# Reworking a minibinder against glycerol dehydrogenase

Target, glycerol dehydrogenase from Limosilactobacillus (possibly a single domain): MAAHTFYNAYVKVIGPQRFTHGEIVALGNLFQVTLENDTALINEIRAYYHRVGLPLSLADLGVTQAEQLNSLAEYMAKPDNVRMQSIFPNITATTIRKTLAKLI

Starting minibinder, 94 residues: HRSRREERRELKERIAYLVALIFEDIVDARRAGRGGGPPPFDEVFPELDVALRIYGEADDDDDDEAALLAALRALAEIIRRHPRLFPGALAAIR

The two are predicted to dock like this:
Amino acid sequence: MAAHTFYNAYVKVIGPQRFTHGEIVALGNLFQVTLENDTALINEIRAYYHRVGLPLSLADLGVTQAEQLNSLAEYMAKPDNVRMQSIFPNITATTIRKTLAKLI
Amino acid sequence: HRSRREERRELKERIAYLVALIFEDIVDARRAGRGGGPPPFDEVFPELDVALRIYGEADDDDDDEAALLAALRALAEIIRRHPRLFPGALAAIR
């Protein structure tokens, strides 16, 4: 659910670059469990991603600049983002940006 | 007319794609809390470990296409055995 919100933001704000659909969705999954603070699932995901070569960080997806994080967070926090708002009511760009910063 | 290296790369990308979709479905199920948490994860993670052990053995040289195909088939079988847990991944394998 929120993984698709991250995927849409990445494609629109950054562009897919050389990365596949699965690679971008994979980091979207890490974004969602990080936002939810699900440490056990974070650890499982990271272990399986490492085994198959999926990205573990925003840097692995070519996102290294603070402006990129800000633009992603602002896109994802848009009030008309029905999917994101239904999952996390009243979520702010600040909360999303802090979550993305943990994935650098 | 595709090279052996291109075929292996495509198999690895497909394996990684299925893993990403499997985890998207797992994350969605965990968040929803419907059904009292993720009901068959005790069964799924061991199955994933088996499939990815096959993948790890394939990762060592150029002649491992058969092992990559076996890993891909193992992942697809996990998805097909748990269709209610993996609606997104199931749609991807038809």

The site was mostly helical. The binder's first helix laid A16, V19 and F23 on a hydrophobic patch formed by target I45, Y48, Y49, V52 and L54, tucked A20 against target G22 and A26, and reached the target's N-terminus with E24 and D28. Its second helix ran past target E44, Y48, R51 and V52. All structures and binding outcomes here were computed, not measured.

## 1. V19K/E24R/F45H

Introducing V19K/E24R/F45H sharply decreased predicted affinity. Binder V19 had rested on target V52 and L54, E24 had hydrogen-bonded to target H4, and F45 had lain against target E44 and Y48. The variant could not be placed reliably. A lysine in the hydrophobic patch was one plausible cause, though no swap was tested alone.

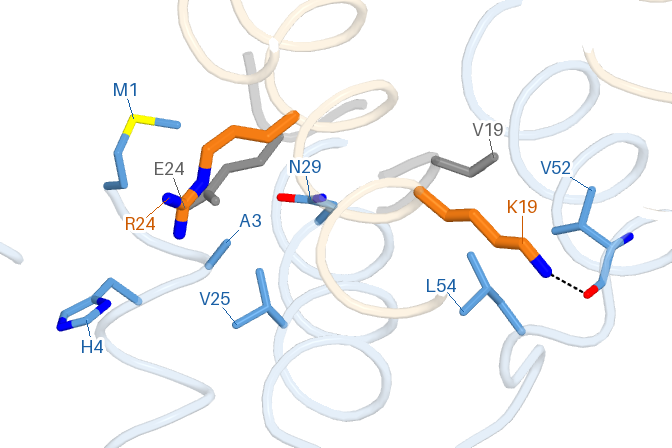
E24R and V19K near target H4, V25, V52 and L54, with old side chains gray, new ones orange and target residues blue. Throughout, dashed lines are the polar contacts of just the one model drawn; the text follows the consensus of the predictions, so the two can differ.

## 2. D28E/D49G/R81K

For D28E/D49G/R81K, the predicted binding outlook was strongly negative. The longer E28 still touched target M1 but lost the hydrogen bond to its backbone. On the second helix, G49 gave up the aspartate's hydrogen bond to target Y48 and salt bridge with target R51, and glycine may also have loosened the helix. Binder position 81 stayed off the interface.

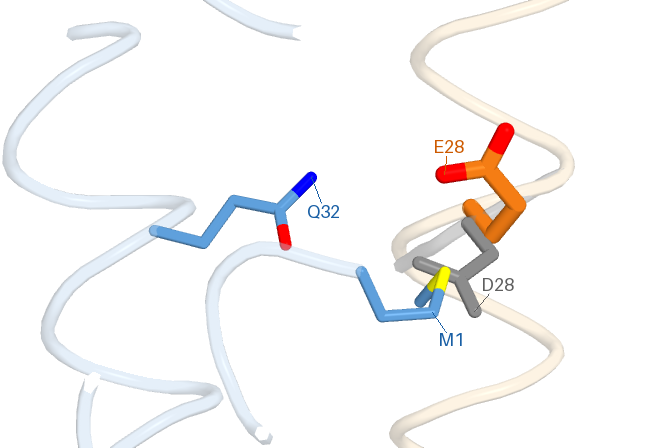
D28E beside target M1 and Q32.

## 3. I26W/V27Y/R30G

Following I26W/V27Y/R30G, the binder was predicted to bind far more weakly. I26 and R30 had shared target L41, R30 had paired with target D38, and V27 had sat against target Q32 and V33. No dependable pose emerged, perhaps because the neighbouring aromatics were too bulky to let the first helix settle.

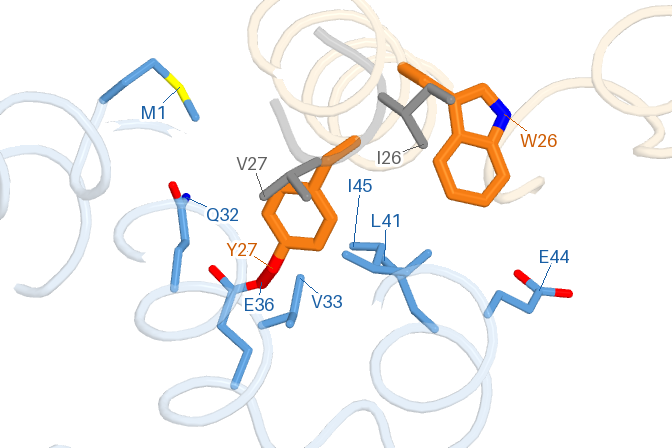
V27Y and I26W among target Q32, V33, L41 and I45.

## 4. A16L/E24W

The binder bearing A16L/E24W was predicted to stick much worse than the starting design. A16 had touched target L54, while E24 had met target H4 and V25. Both swaps added bulk to the binding face of the first helix, so crowding was a reasonable guess, but there was no trustworthy pose to check it against.

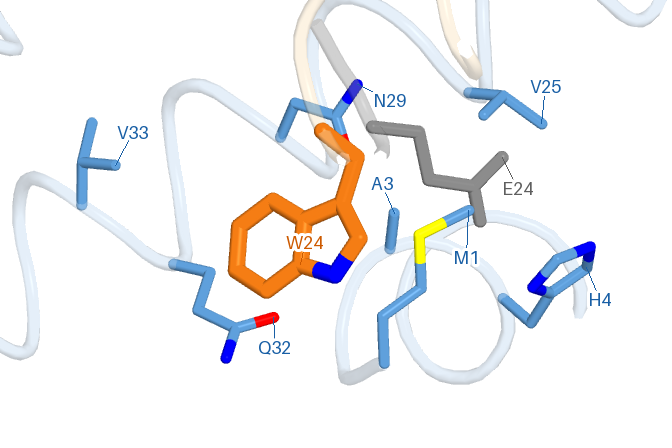
E24W near target M1, A3, H4 and V25.

## 5. R30L/L48F/Y55E

Introducing R30L/L48F/Y55E greatly lowered computed affinity. R30L removed the charge that had paired with target D38, L48F enlarged a side chain lying on target Y48, and Y55E replaced the ring covering target V52 with a carboxylate. The binder's placement became uncertain, leaving the contribution of each swap unresolved.

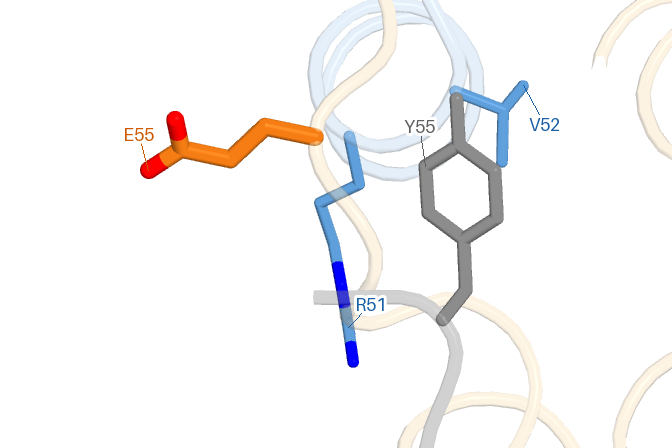
Y55E near target R51 and V52, with the variant laid onto the earlier design's pose.

## 6. E24M/R30P/R31I

The predicted outlook for E24M/R30P/R31I was neutral, and the starting design stayed. M24 kept the contact with target V25 but not the hydrogen bond to target H4. P30 and I31 let go of target D38, L41 and I87. Meanwhile, binder V19 reached target Y49, and V27 gained contacts at target N29 and Q32. These may have compensated, but the original side chains looked dispensable, even with a helix-disrupting proline among the replacements.

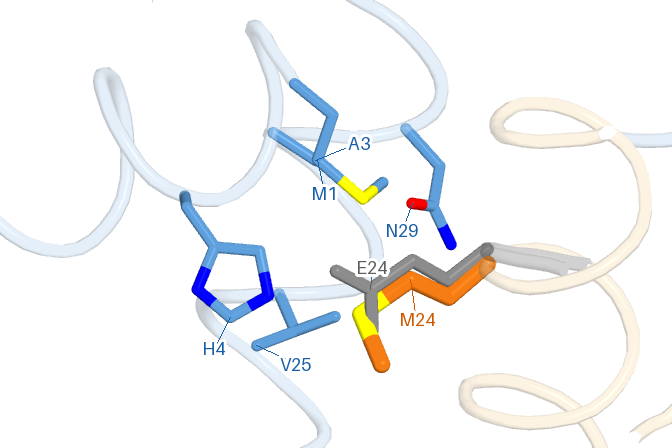
E24M beside target H4, V25 and N29.

## 7. R30F/Y55E

Following R30F/Y55E, modelled binding was far weaker. The binder took a different pose, with F30 on target E44, I45 and Y48, and E55 hydrogen-bonded to target H21. The new ring may have competed for the hydrophobic patch, or losing the tyrosine on target V52 may have released the second helix. Variant 5 had also carried Y55E and fared badly.

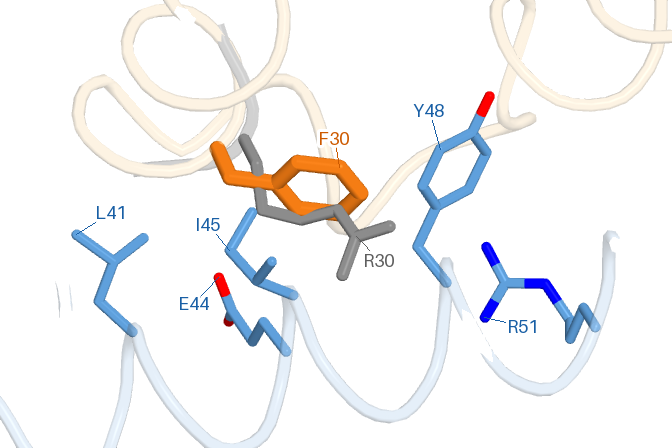
R30F near target E44, I45 and Y48, with the old binder laid onto the new pose.

## 8. F45Y/L48M/L52E

With F45Y/L48M/L52E, the binder was expected to hold on much less well than the best design so far. L52 had spanned target Y48, R51 and V52, whereas neither E52 nor M48 made a lasting contact. Y45 still leaned on target Y48, but binder D49 lost its hydrogen bond to that tyrosine. The second helix seemed to have loosened, possibly because glutamate suited the largely nonpolar surface poorly.

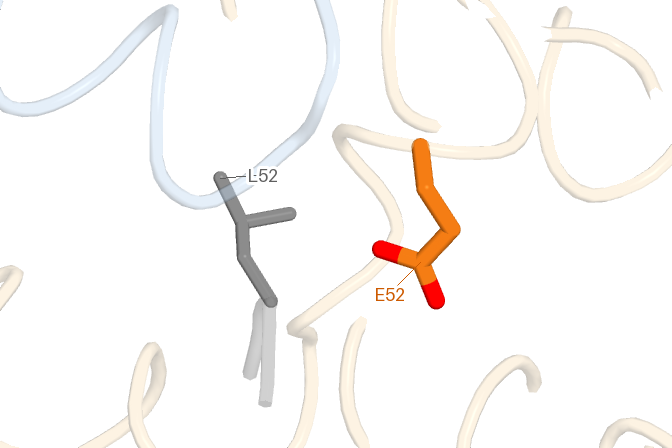
L52E, with the old binder laid onto the new pose and no target residue close enough to draw.

## 9. F23W/I26E

Introducing F23W/I26E cut predicted affinity steeply. W23 retained target I45, Y48 and Y49 and added target E44, yet binder A16 and V19 came away from target L54 and V52, respectively. E26 lost the isoleucine's contact with target L41. The larger ring may have propped up the helix at its neighbours' expense, and a carboxylate was an unlikely partner for leucine.

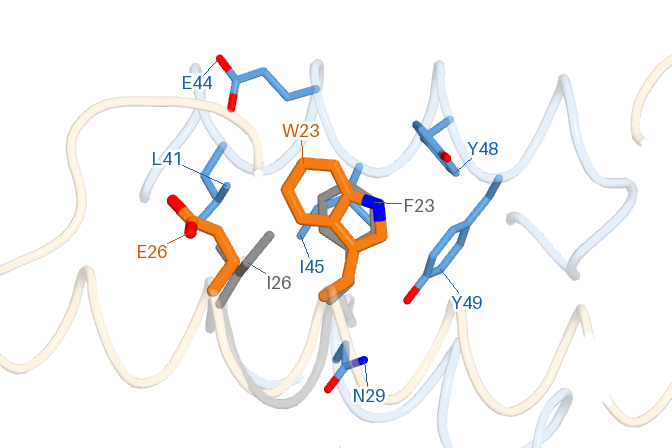
F23W and I26E near target L41, E44, I45, Y48 and Y49.

## 10. Y17F/I26L/V27I

For Y17F/I26L/V27I, the computed outlook was about neutral, and the swaps were not kept. F17 lay on target H21 and G22 as the tyrosine had, suggesting that the hydroxyl mattered little. L26 slipped off target L41, while I27 extended its reach to target M1, N29 and I45. Gain and loss may have cancelled.

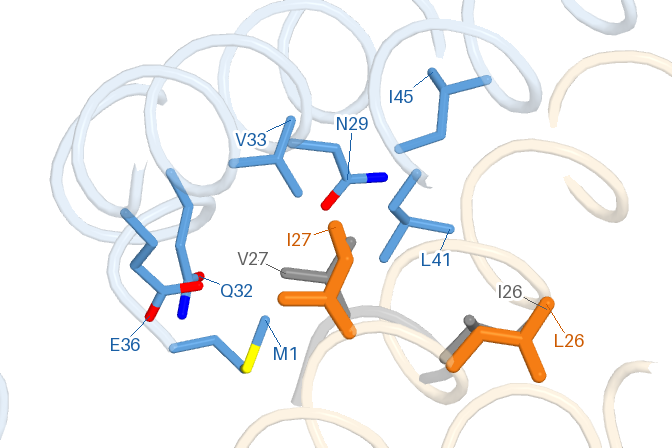
V27I and I26L among target N29, Q32, V33, L41 and I45.

## 11. G56E/A67L/R84E

Following G56E/A67L/R84E, the binder was predicted to bind more strongly, and it became the best design so far. Where glycine had offered no contact, E56 on the second helix formed a salt bridge with target R51, which also remained paired with binder D49. That was the most visible explanation. L67 in the third helix and E84 in a loop stayed clear of the target but could have helped indirectly. All three swaps were carried forward.

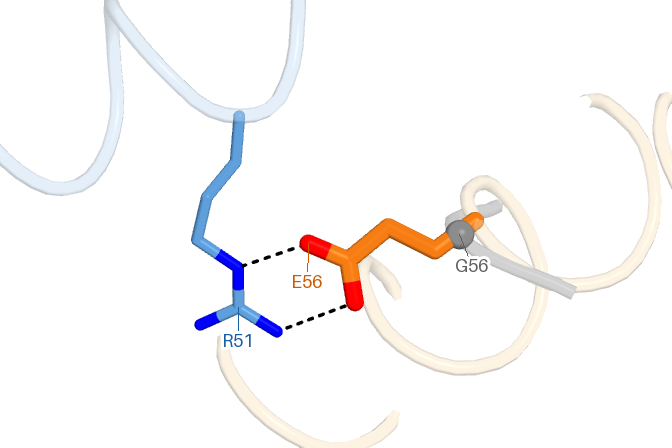
G56E beside target R51.

## 12. V27I/R31A/D49G

The binder bearing V27I/R31A/D49G was predicted to stick worse than variant 11. I27 again broadened its contacts, but A31 only grazed the target, where arginine had engaged target E36 and I87. G49 traded the salt bridge with target R51 for a backbone hydrogen bond. Since V27I and the loss of R31 had each been tolerated in other combinations, suspicion fell mainly on D49G.

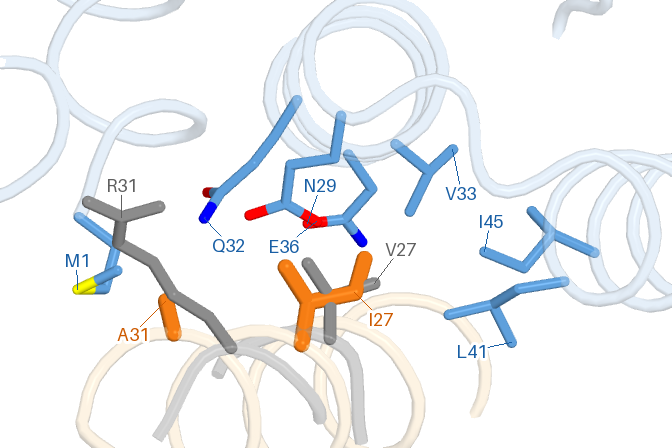
V27I and R31A near target N29, Q32, V33 and E36.

## 13. A20D/L52Q/R53E

Introducing A20D/L52Q/R53E caused a large drop in predicted affinity. A20 had fitted closely against target G22 and A26, probably leaving little room for a charged group, and L52Q put a polar amide by target Y48 and V52. R53E removed a positive charge near target R51, in principle a help, but the variant found no convincing pose.

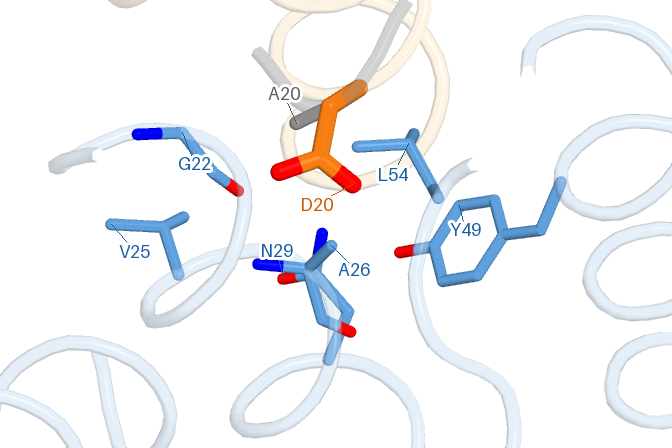
A20D near target G22, V25, A26 and N29, with the variant laid onto the earlier design's pose.

## 14. D49R/R53K/E56K

The modelled outlook for D49R/R53K/E56K was strongly negative. The acidic partners of target R51 had become basic, and the salt bridges vanished. K56 merely lay against that arginine, R49 and K53 made no stable contact, and the pose shifted. Repulsion between the second helix and target R51 was the natural reading.

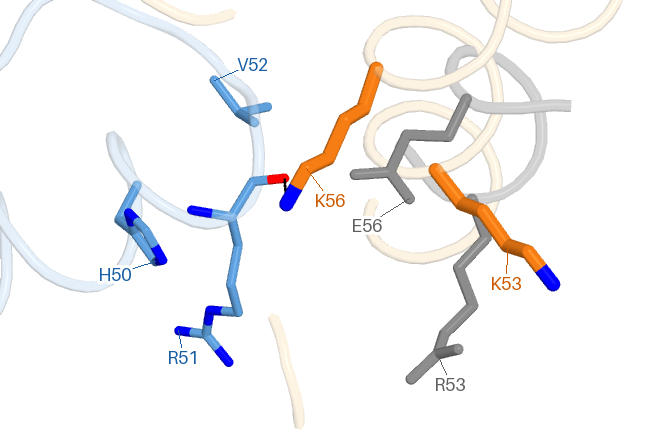
E56K and R53K near target H50, R51 and V52, with the old binder laid onto the new pose.

## 15. Y17E/L52A

Following Y17E/L52A, predicted binding was stronger than for variant 11, and both swaps were kept. E17 stayed against target H21 and added hydrogen bonds to it and to the backbone of target G22, polar groups well suited to a carboxylate. A52 still touched target Y48 and R51, though no longer V52. Binder E13, V19 and A20 gained contacts with target T20, Y48 and V25, respectively, while F45 left target Y48. The smaller alanine may have let the first helix seat more closely, but the effects of the swaps could not be separated.

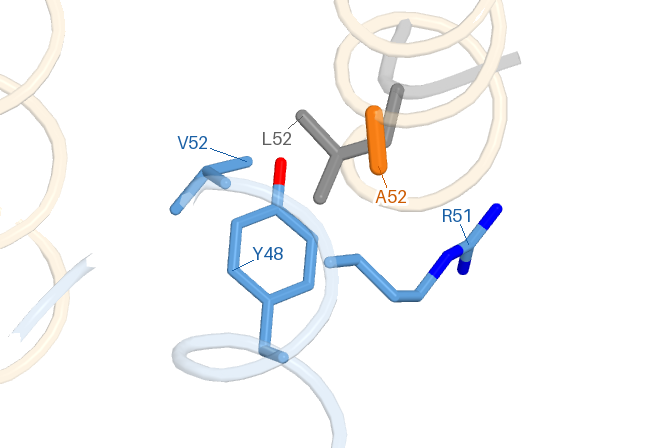
L52A beside target Y48, R51 and V52.

## 16. G36R/R81G/F86L

With G36R/R81G/F86L, the binder was expected to stick far worse than variant 15. None of these positions, in the loops and third helix, had been in steady contact with the target, and the variant had no reliable pose. Contacts did not explain the result; a disturbed binder fold was one possibility.

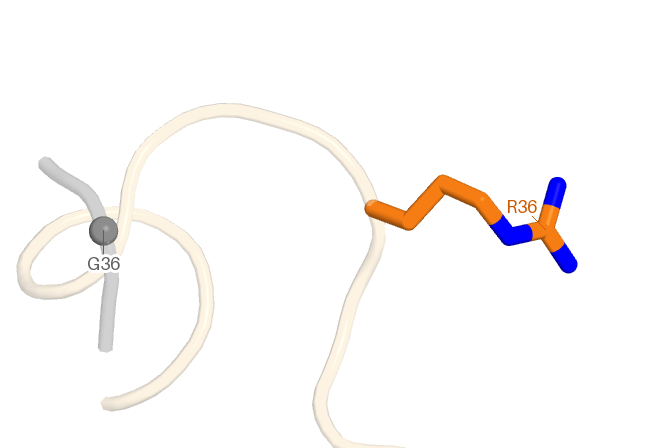
G36R, with the variant laid onto the earlier design's pose and no target residue close enough to draw.

## 17. E24Q/L48F

Introducing E24Q/L48F greatly decreased predicted affinity. E24 had hydrogen-bonded to target H4 and the backbone of target M1, whereas Q24 only rested on M1. F48 preserved the leucine's contacts with target Y48, but binder A16 lost target L54. Because methionine had been tolerated at position 24 in variant 6, lost hydrogen bonds seemed an incomplete explanation, and the bulk of F48 may have contributed.

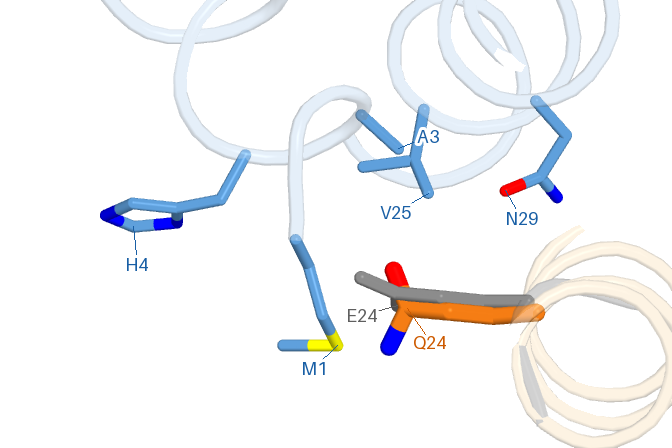
E24Q beside target M1, A3 and H4.

## The final design and what the target wants

The best design overall was variant 15, which carried Y17E/L52A/G56E/A67L/R84E relative to the start. It was predicted to bind better than the starting design, with a confidently modelled interface.

Final sequence: HRSRREERRELKERIAELVALIFEDIVDARRAGRGGGPPPFDEVFPELDVAARIYEEADDDDDDEALLLAALRALAEIIRRHPELFPGALAAIR

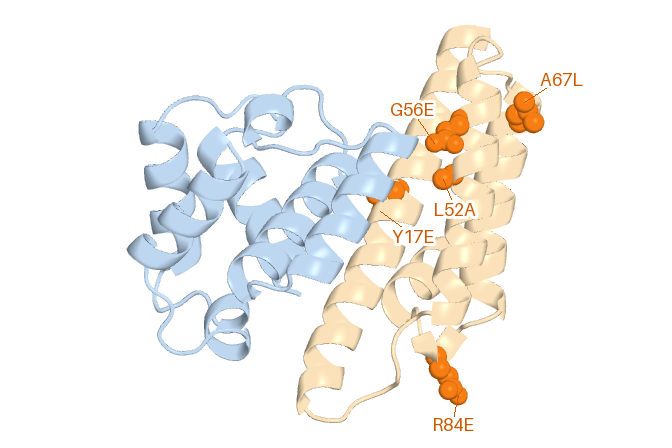
The whole final complex, with the target pale blue, the binder pale orange and side chains that differ from the start as orange spheres.

The predictions favored a first helix with a closely fitted nonpolar face: small residues at binder positions 16 and 20, V19 and F23 on the patch around target Y48 and Y49, and medium aliphatic side chains at 26 and 27. At the rim, they favored E17 by target H21 and G22, and the best design retained E24 and D28 at the target's N-terminus. Methionine at 24 and replacement of R30 and R31 were tolerated in one combination.

On the second helix, the predictions favored acids at binder positions 49 and 56 around target R51, with L48 on target Y48, alanine or leucine at 52, and Y55 on target V52.

Variants fared poorly when they carried charge at binder positions 19, 20, 26, 52 or 55, new or larger aromatics at 23, 24, 26, 27, 30 or 48, glycine at 49, or bases in place of the acids facing target R51. Changes away from the interface were not automatically safe either. Every variant combined several swaps, so these preferences remained inferences, but together they pointed to snug hydrophobic packing bordered by well-placed carboxylates.